The surface covered by this nanobody was a patchwork of strand, helix and loop, where hydrophobic side chains lay alongside loops rich in lysine and arginine. It belonged to small ribosomal subunit protein bS16 from the Parcubacteria group.

The target sequence was: MLTIRLQRVGRANDPNFRVVVVESKRAPRSGSFIEVLGSYNPRGKRTIQLKENRIRHWISHGAQTSATVHNLLVDAKIIEGKKRPV

The starting nanobody was: QVQLQESGGGLVQAGGSLTLSCAVSGLTFSSLDMGWFRQAPGKEREFVAAINRILSYTYYTDSVKGRFTISRDNAKNTVFLQMNSLKPEDTAVYYCAANTKFTEVDLSREEAYPYWGQGTQVTVSS

Co-folded model of the target and the binder:
Amino acid sequence: MLTIRLQRVGRANDPNFRVVVVESKRAPRSGSFIEVLGSYNPRGKRTIQLKENRIRHWISHGAQTSATVHNLLVDAKIIEGKKRPV
Amino acid sequence: QVQLQESGGGLVQAGGSLTLSCAVSGLTFSSLDMGWFRQAPGKEREFVAAINRILSYTYYTDSVKGRFTISRDNAKNTVFLQMNSLKPEDTAVYYCAANTKFTEVDLSREEAYPYWGQGTQVTVSS
């Protein structure tokens, strides 16, 4: 099963996130992913970058989204739907 | 109609605590980044704290770190500011603000926030 989720990167006091697609809900190894689909830097000048065409590709091939990623994609107008509770 | 409505201000002794609330209506709350600002008499309004819509990541001005906690409850469309170990220099009108911009934004800047509450007075006596 393919899942699109946030992955924390960077130092403990300098959080940064990647949007990644990973294989299997049960046991992807920590840090293991197929492709980077975007980034989120919450500190200082907040930035969110999404690779829309790559995200649409993986969704069309059955990738599921975490609630957080689903909400990002709704806000970015990449998918339609109601925001999920997070 | 968009409304941001602060509450919970008041008079408190130094060392005391207050919780501010800001209820938001007229916008999809889970799509908002929220901020608190304050303006002391004779000073420019300054940033206090912000909370991102994504993972509720928080950001504080240095003078309140460890004493203040920003939080949000999306089910109640409300952002909170828990203020502990209050000092006389924390005396100010506190404003809640909302940002709707999705991508690049500096949440510590007033310019990031198109929507503002009316403010609530916090007075810390020595």
């Amino acid at each position: 099963m393919l899942t699109i989720r946030l992955q924390r990167v960077g130092r403990a006091n300098d959080p940064n996130f990647r949007v990644v697609v990973v294989e299997s809900k049960r046991a992807p190894r920590s840090g293991s992913f197929i492709e980077v689909l975007g980034s989120y830097n919450p500190r200082g000048k907040r930035t969110i970058q999404l690779k829309e065409n790559r995200i649409r590709h993986w969704i069309s091939h059955g990738a599921q989204t975490s609630a957080t990623v689903h909400n990002l994609l709704v806000d970015a107008k990449i998918i339609e739907g109601k925001k999920r509770p997070v | 109609q968009v409304q941001l409505q602060e509450s919970g201000g008041g008079l408190v002794q130094a060392g005391g605590s207050l919780t501010l609330s800001c209820a938001v209506s007229g916008l999809t709350f889970s799509s908002l980044d929220m901020g608190w600002f304050r303006q002391a008499p004779g000073k420019e309004r300054e940033f206090v704290a912000a909370i991102n819509r994504i993972l509720s990541y928080t950001y504080y001005t240095d003078s309140v770190k460890g004493r203040f906690t920003i939080s949000r409850d999306n089910a109640k469309n409300t952002v909170f500011l828990q203020m502990n170990s209050l000092k006389p220099e924390d005396t100010a009108v506190y404003y809640c603000a909302a940002n709707t911009k999705f991508t690049e934004v500096d949440l510590s800047r007033e310019e990031a926030y198109p929507y503002w509450g009316q403010g609530t007075q916090v007075t810390v006596s020595s």

All structures and effects described here came from computation, not experiment. Residues are numbered sequentially along each chain, without an antibody numbering scheme. Every change was made in the binder, and each mutant was built from and compared with the best design so far, called the reference.

V105→I, in CDR3, left predicted affinity about the same. Both residues made a backbone-to-backbone hydrogen bond with target R46, although only valine also packed against it. The backbone bond may have mattered more than the side chain, and valine stayed.

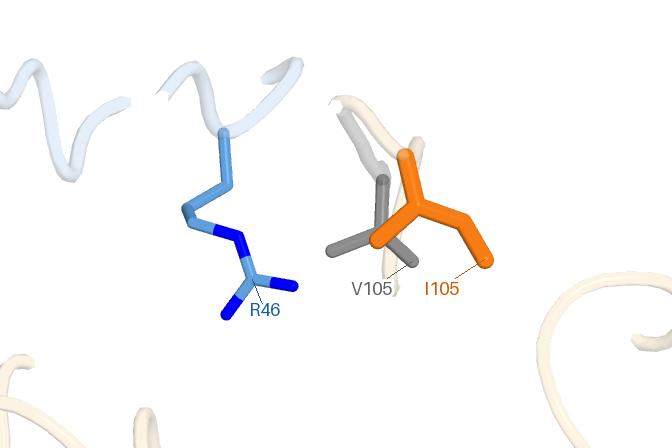
V105→I beside target R46, with the old side chain in gray, the new one in orange and the target in blue. In every panel, a dashed line is a polar contact in that particular model; some don't hold up in repeat predictions, and the text doesn't count them.

S30→M, in CDR1, increased predicted affinity. Serine had offered only a backbone hydrogen bond to target K83. Methionine kept it and also lay against target K83 and R84, probably exploiting the long, nonpolar stems of these charged residues. This mutant became the reference.

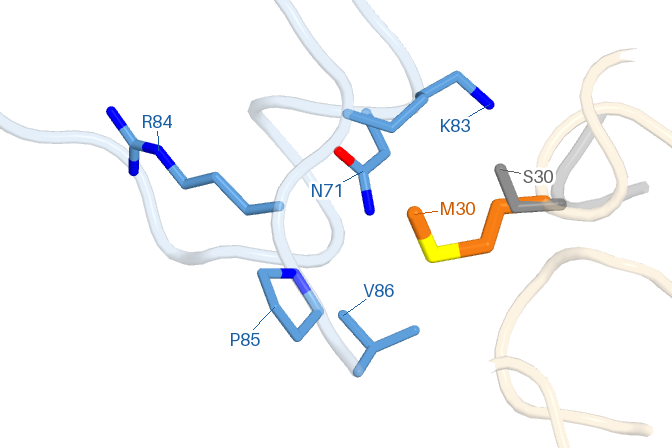
S30→M with target N71, K83, R84, P85 and V86.

D106→S, in CDR3, was predicted to be very harmful. Aspartate had rested against target K45, whereas the mutant could not be placed reliably on the target. A negative charge may have suited this basic loop, but that one contact hardly explained so large a drop.

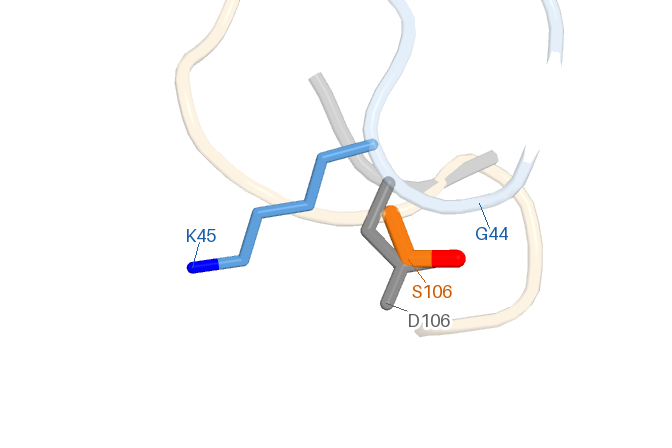
D106→S laid onto the reference pose, near target G44 and K45.

With R53→P in CDR2, predicted affinity fell sharply. Arginine had formed a salt bridge with target D75, despite sitting near the positive charge of target R46. The mutant gave no trustworthy binding arrangement. Proline cannot form that bridge, and its ring may also have distorted the loop.

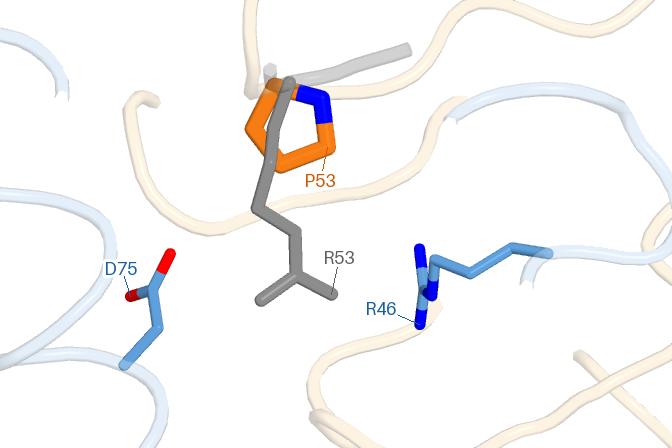
R53→P with target R46 and D75.

Y59→V, also in CDR2, was predicted to be harmless. Tyrosine had packed against target P42 and hydrogen-bonded to its backbone, while valine only grazed it. Elsewhere, binder M30 gained contact with target P85. The tyrosine's contacts seemed dispensable, but with no overall gain the reference stood.

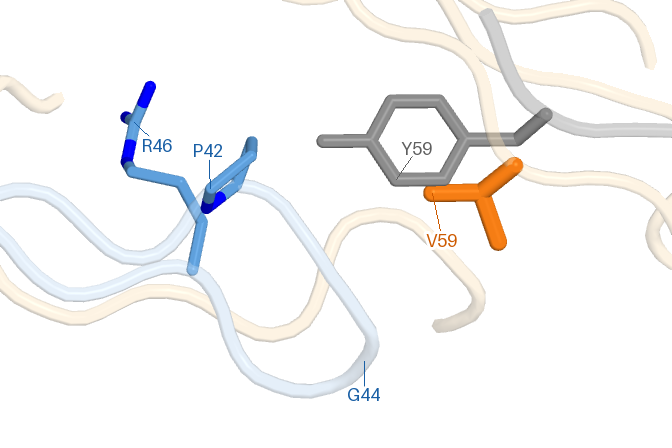
Y59→V with target P42, G44 and R46.

At the same position, Y59→R caused a large decrease in predicted affinity. No dependable model of the complex emerged. Since valine had been tolerated, losing tyrosine's hold on target P42 was an unlikely cause. More plausibly, the added positive charge was unwelcome near target R46.

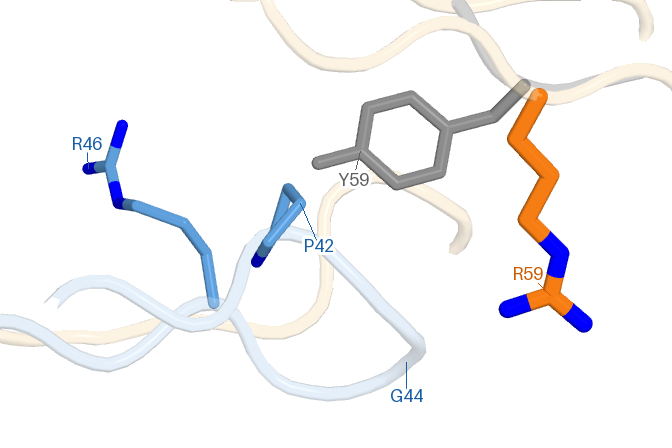
Y59→R laid onto the reference pose, near target P42, G44 and R46.

L107→S, in CDR3, lowered predicted affinity. Leucine had only brushed target G44, and serine gained a backbone-to-backbone hydrogen bond with it. However, binder N52 lost its hydrogen bond to target R46, a cost that may have outweighed the local gain.

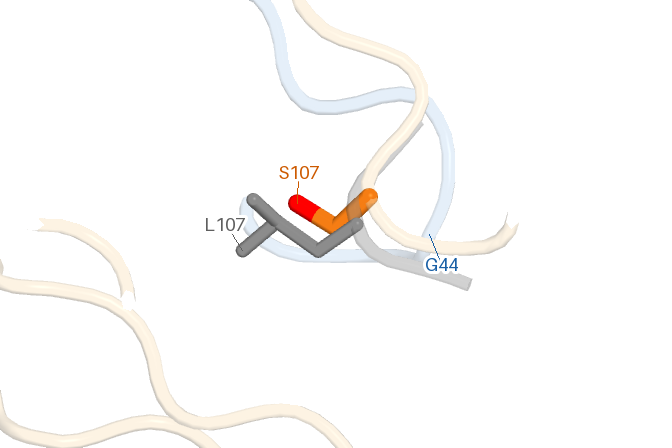
L107→S beside target G44.

N52→D, in CDR2, was predicted to be helpful. In the reference, asparagine had hydrogen-bonded to target R46. Aspartate, similar in shape but negative, formed a salt bridge there and a hydrogen bond to target Y40. The charge pairing was the likeliest source of the gain, though other contacts shifted too. Binder I54 lost its backbone bond to target Y40 but packed against R46, and binder L55 picked up target Y40. The backbone of binder T103 switched its hydrogen bond from target R46 to I48. The new reference carried both M30 and D52.

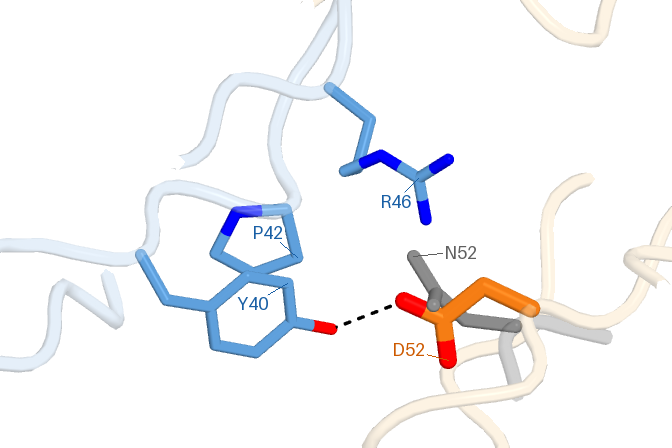
N52→D with target Y40, P42 and R46.

Predicted affinity decreased with L55→F in CDR2. Leucine had nestled against target L6, F17 and Y40, and phenylalanine reached those plus T68. Binder D106 regained contact with target K45, while binder Y57 lost target P15. The larger ring may have displaced its neighbours, so touching more residues did not mean fitting better.

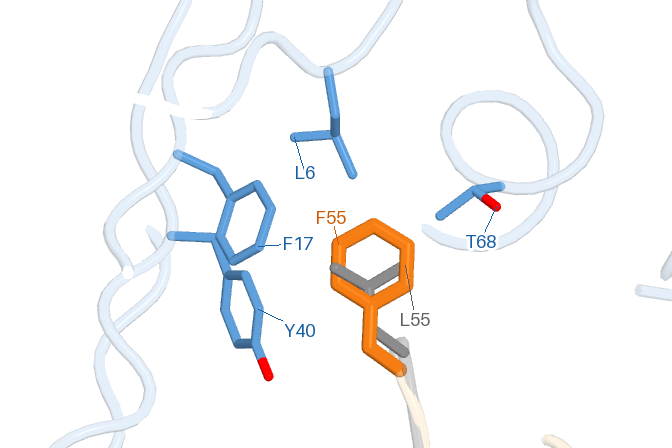
L55→F with target L6, F17, Y40 and T68.

R53→N was predicted to be harmful. The short, neutral side chain removed the like-charge encounter with target R46, but it scarcely reached target D75 and the salt bridge disappeared. Together with the proline result, this suggested that the bridge from CDR2 was worth more than the repulsion cost.

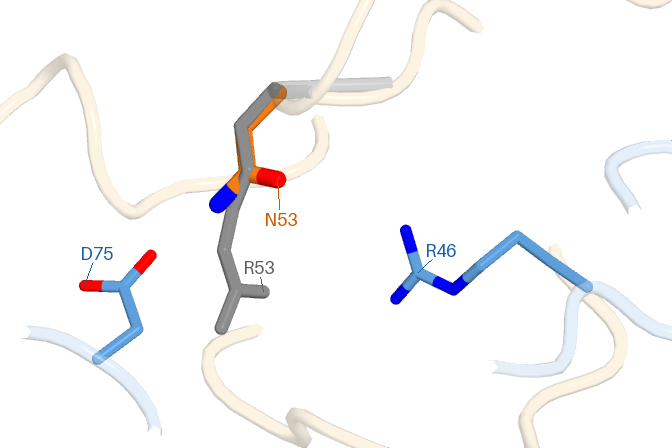
R53→N with target R46 and D75.

T103→I, in CDR3, made no real difference to predicted affinity and was not kept. The backbone-to-backbone hydrogen bond with target I48 survived, but isoleucine found no new packing, and binder F102 lost touch with target L50. Hydrophobicity alone apparently offered little here.

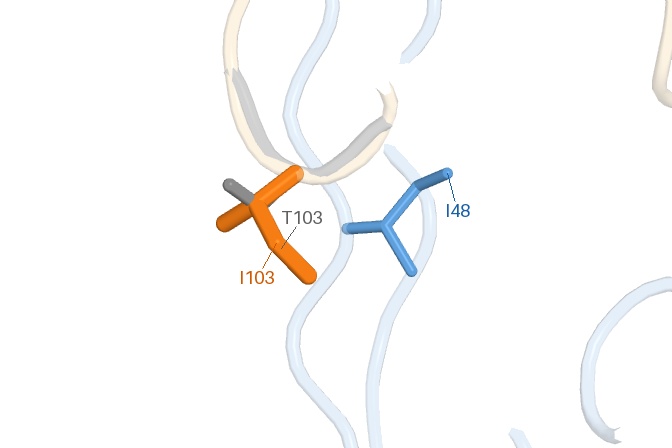
T103→I beside target I48.

I54→M, in CDR2, reduced predicted affinity. Isoleucine had sat among target Y40, R46, I48 and L72, and methionine kept all but R46. A branched, less flexible side chain probably filled this space better than a long, mobile one.

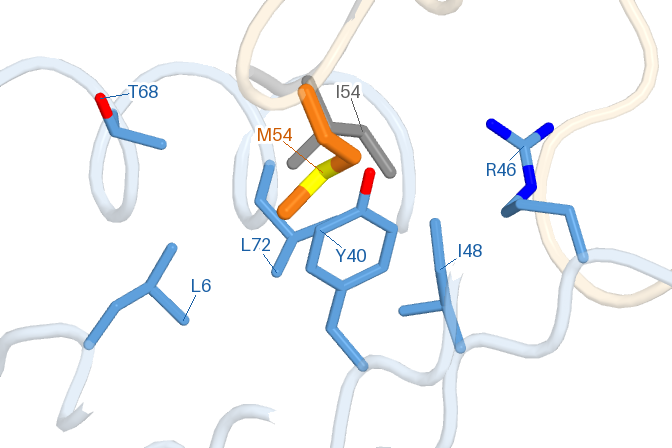
I54→M with target L6, Y40, R46, I48, T68 and L72.

With T103→W, predicted affinity rose. Tryptophan preserved threonine's backbone bond to target I48 and added packing against target I48, L50 and A76, while binder F102 again gave up target L50. The broad ring seemed to cover hydrophobic surface that neither threonine nor isoleucine had reached. W103 joined M30 and D52 in the reference.

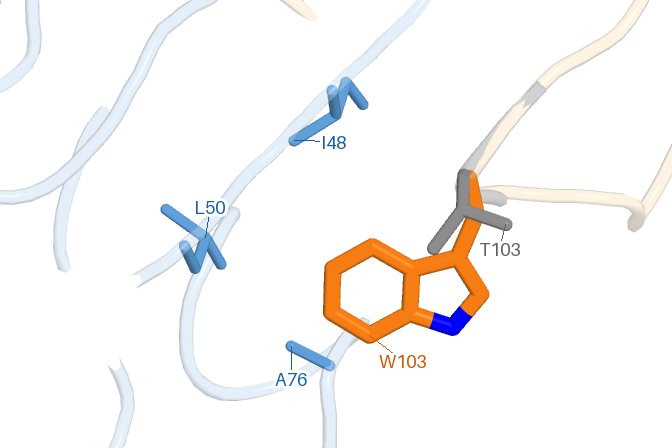
T103→W with target I48, L50 and A76.

Y57→W, in CDR2, was predicted to be neutral. Tyrosine had leaned on target P42 alone, and tryptophan extended to target P15 and F17 as well. The contacts did not explain why this extra coverage brought no benefit. Tyrosine remained.

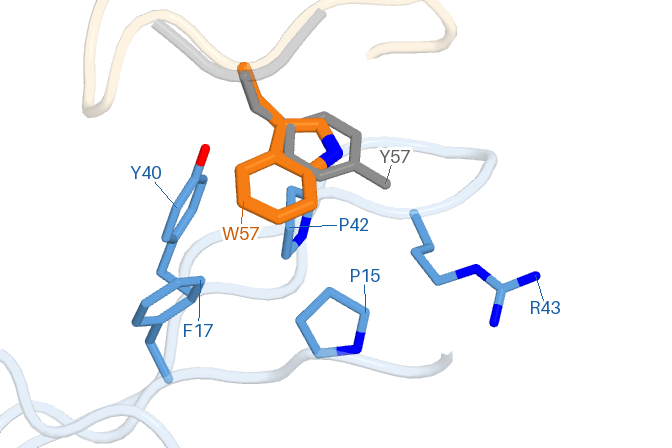
Y57→W with target P15, F17, Y40, P42 and R43.

F102→W, in CDR3, decreased predicted affinity. Phenylalanine had packed against target I48, L72, D75 and A76, with its backbone hydrogen-bonded to target R46. Tryptophan kept the packing but lost the bond, and it took over target L50 from binder W103. Adjacent tryptophans may have crowded the same patch.

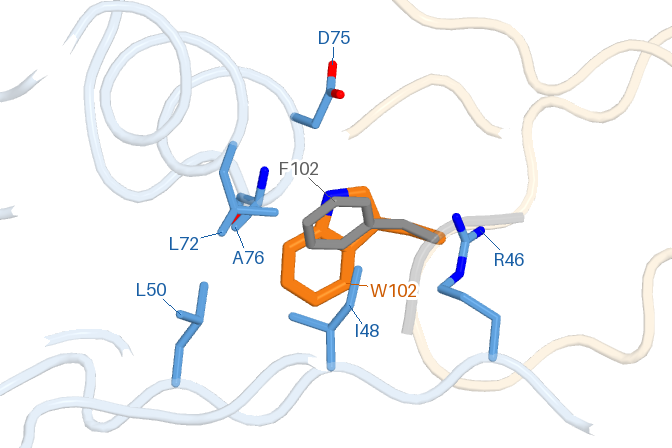
F102→W with target R46, I48, L50, L72, D75 and A76.

Predicted affinity held steady with S31→K in CDR1. Serine's hydrogen bonds to target D75 and K83 gave way to packing against K83. Binder R53 came near the like charge of target K83, and binder M30 lost target P85. These apparent costs left the neutral outcome unexplained, and serine was retained.

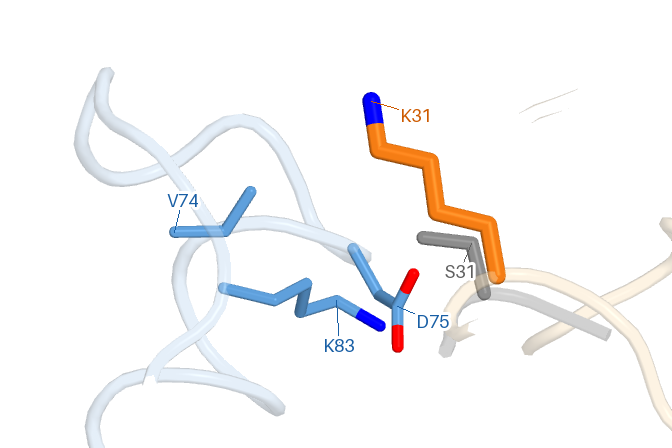
S31→K with target V74, D75 and K83.

F102→L was predicted to do no harm. Leucine reproduced phenylalanine's packing and its backbone bond to target R46, although binder I54 lost contact with target L72. This CDR3 position appeared to need a hydrophobic side chain of moderate size, not necessarily a ring. The reference was unchanged.

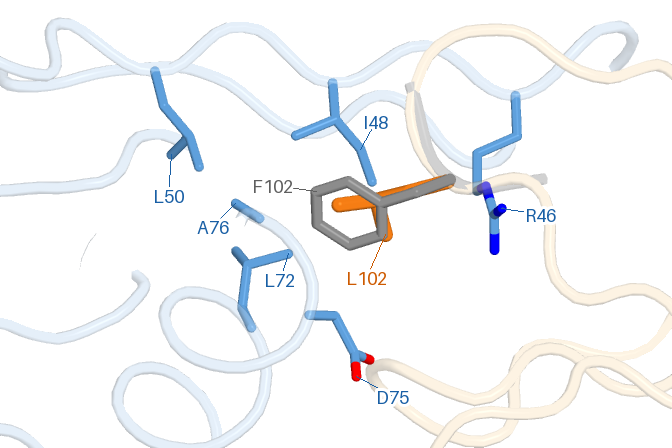
F102→L with target R46, I48, L50, L72, D75 and A76.

K101→R, in CDR3, had essentially no effect on predicted affinity, and lysine stayed. Both residues hydrogen-bonded to target R46 through the backbone, which probably explained why exchanging one positive side chain for another mattered so little.

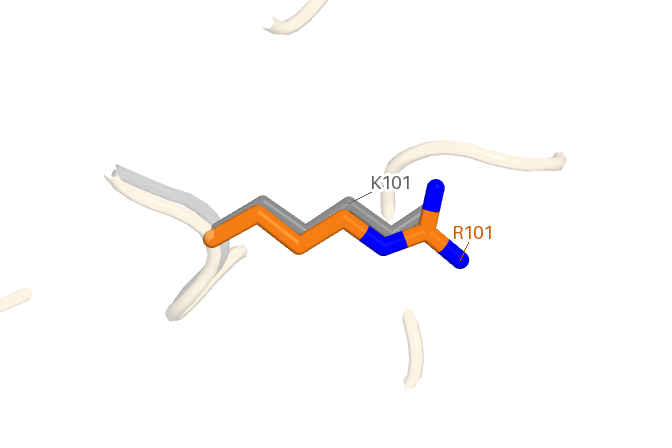
K101→R, with no target residue close enough to be drawn.

The best design overall was S30→M/N52→D/T103→W. Its predicted affinity was far higher than that of the starting nanobody, and its interface was modelled with confidence.

Its sequence was: QVQLQESGGGLVQAGGSLTLSCAVSGLTFMSLDMGWFRQAPGKEREFVAAIDRILSYTYYTDSVKGRFTISRDNAKNTVFLQMNSLKPEDTAVYYCAANTKFWEVDLSREEAYPYWGQGTQVTVSS

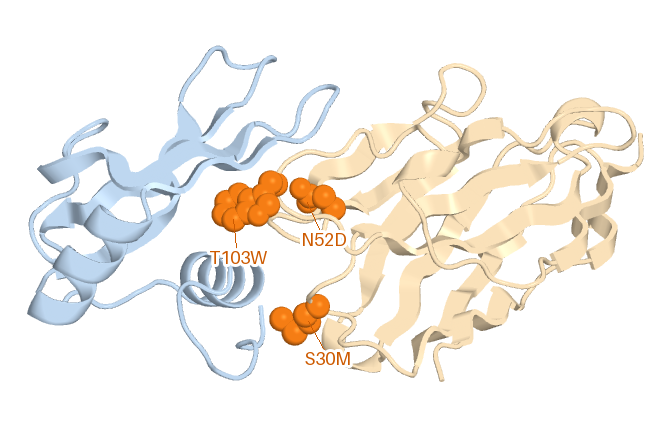
The whole final complex, with the target in pale blue, the binder in pale orange and the side chains that differ from the start as orange spheres.

For this target, the predictions favored a binder organized around target R46, with binder D33 and D52 supplying negative charge and the backbones of binder residues 101, 102 and 105 supplying hydrogen bonds. They also favored keeping binder R53 opposite target D75, and binder D106 and L107 near the basic loop. The hydrophobic surface called for side chains matched to each site: isoleucine at binder position 54, leucine at 55, phenylalanine or leucine at 102, and tryptophan at 103 to cover target I48, L50 and A76. Methionine at binder position 30 added packing around target K83.

Binder positions 31, 57, 101 and 105 each tolerated the one alternative tried, and 59 tolerated valine. The predictions argued against arginine at 59, against giving up the salt bridge at 53, and against longer or bulkier side chains at 54, 55 and 102, where the existing residues already appeared to fit.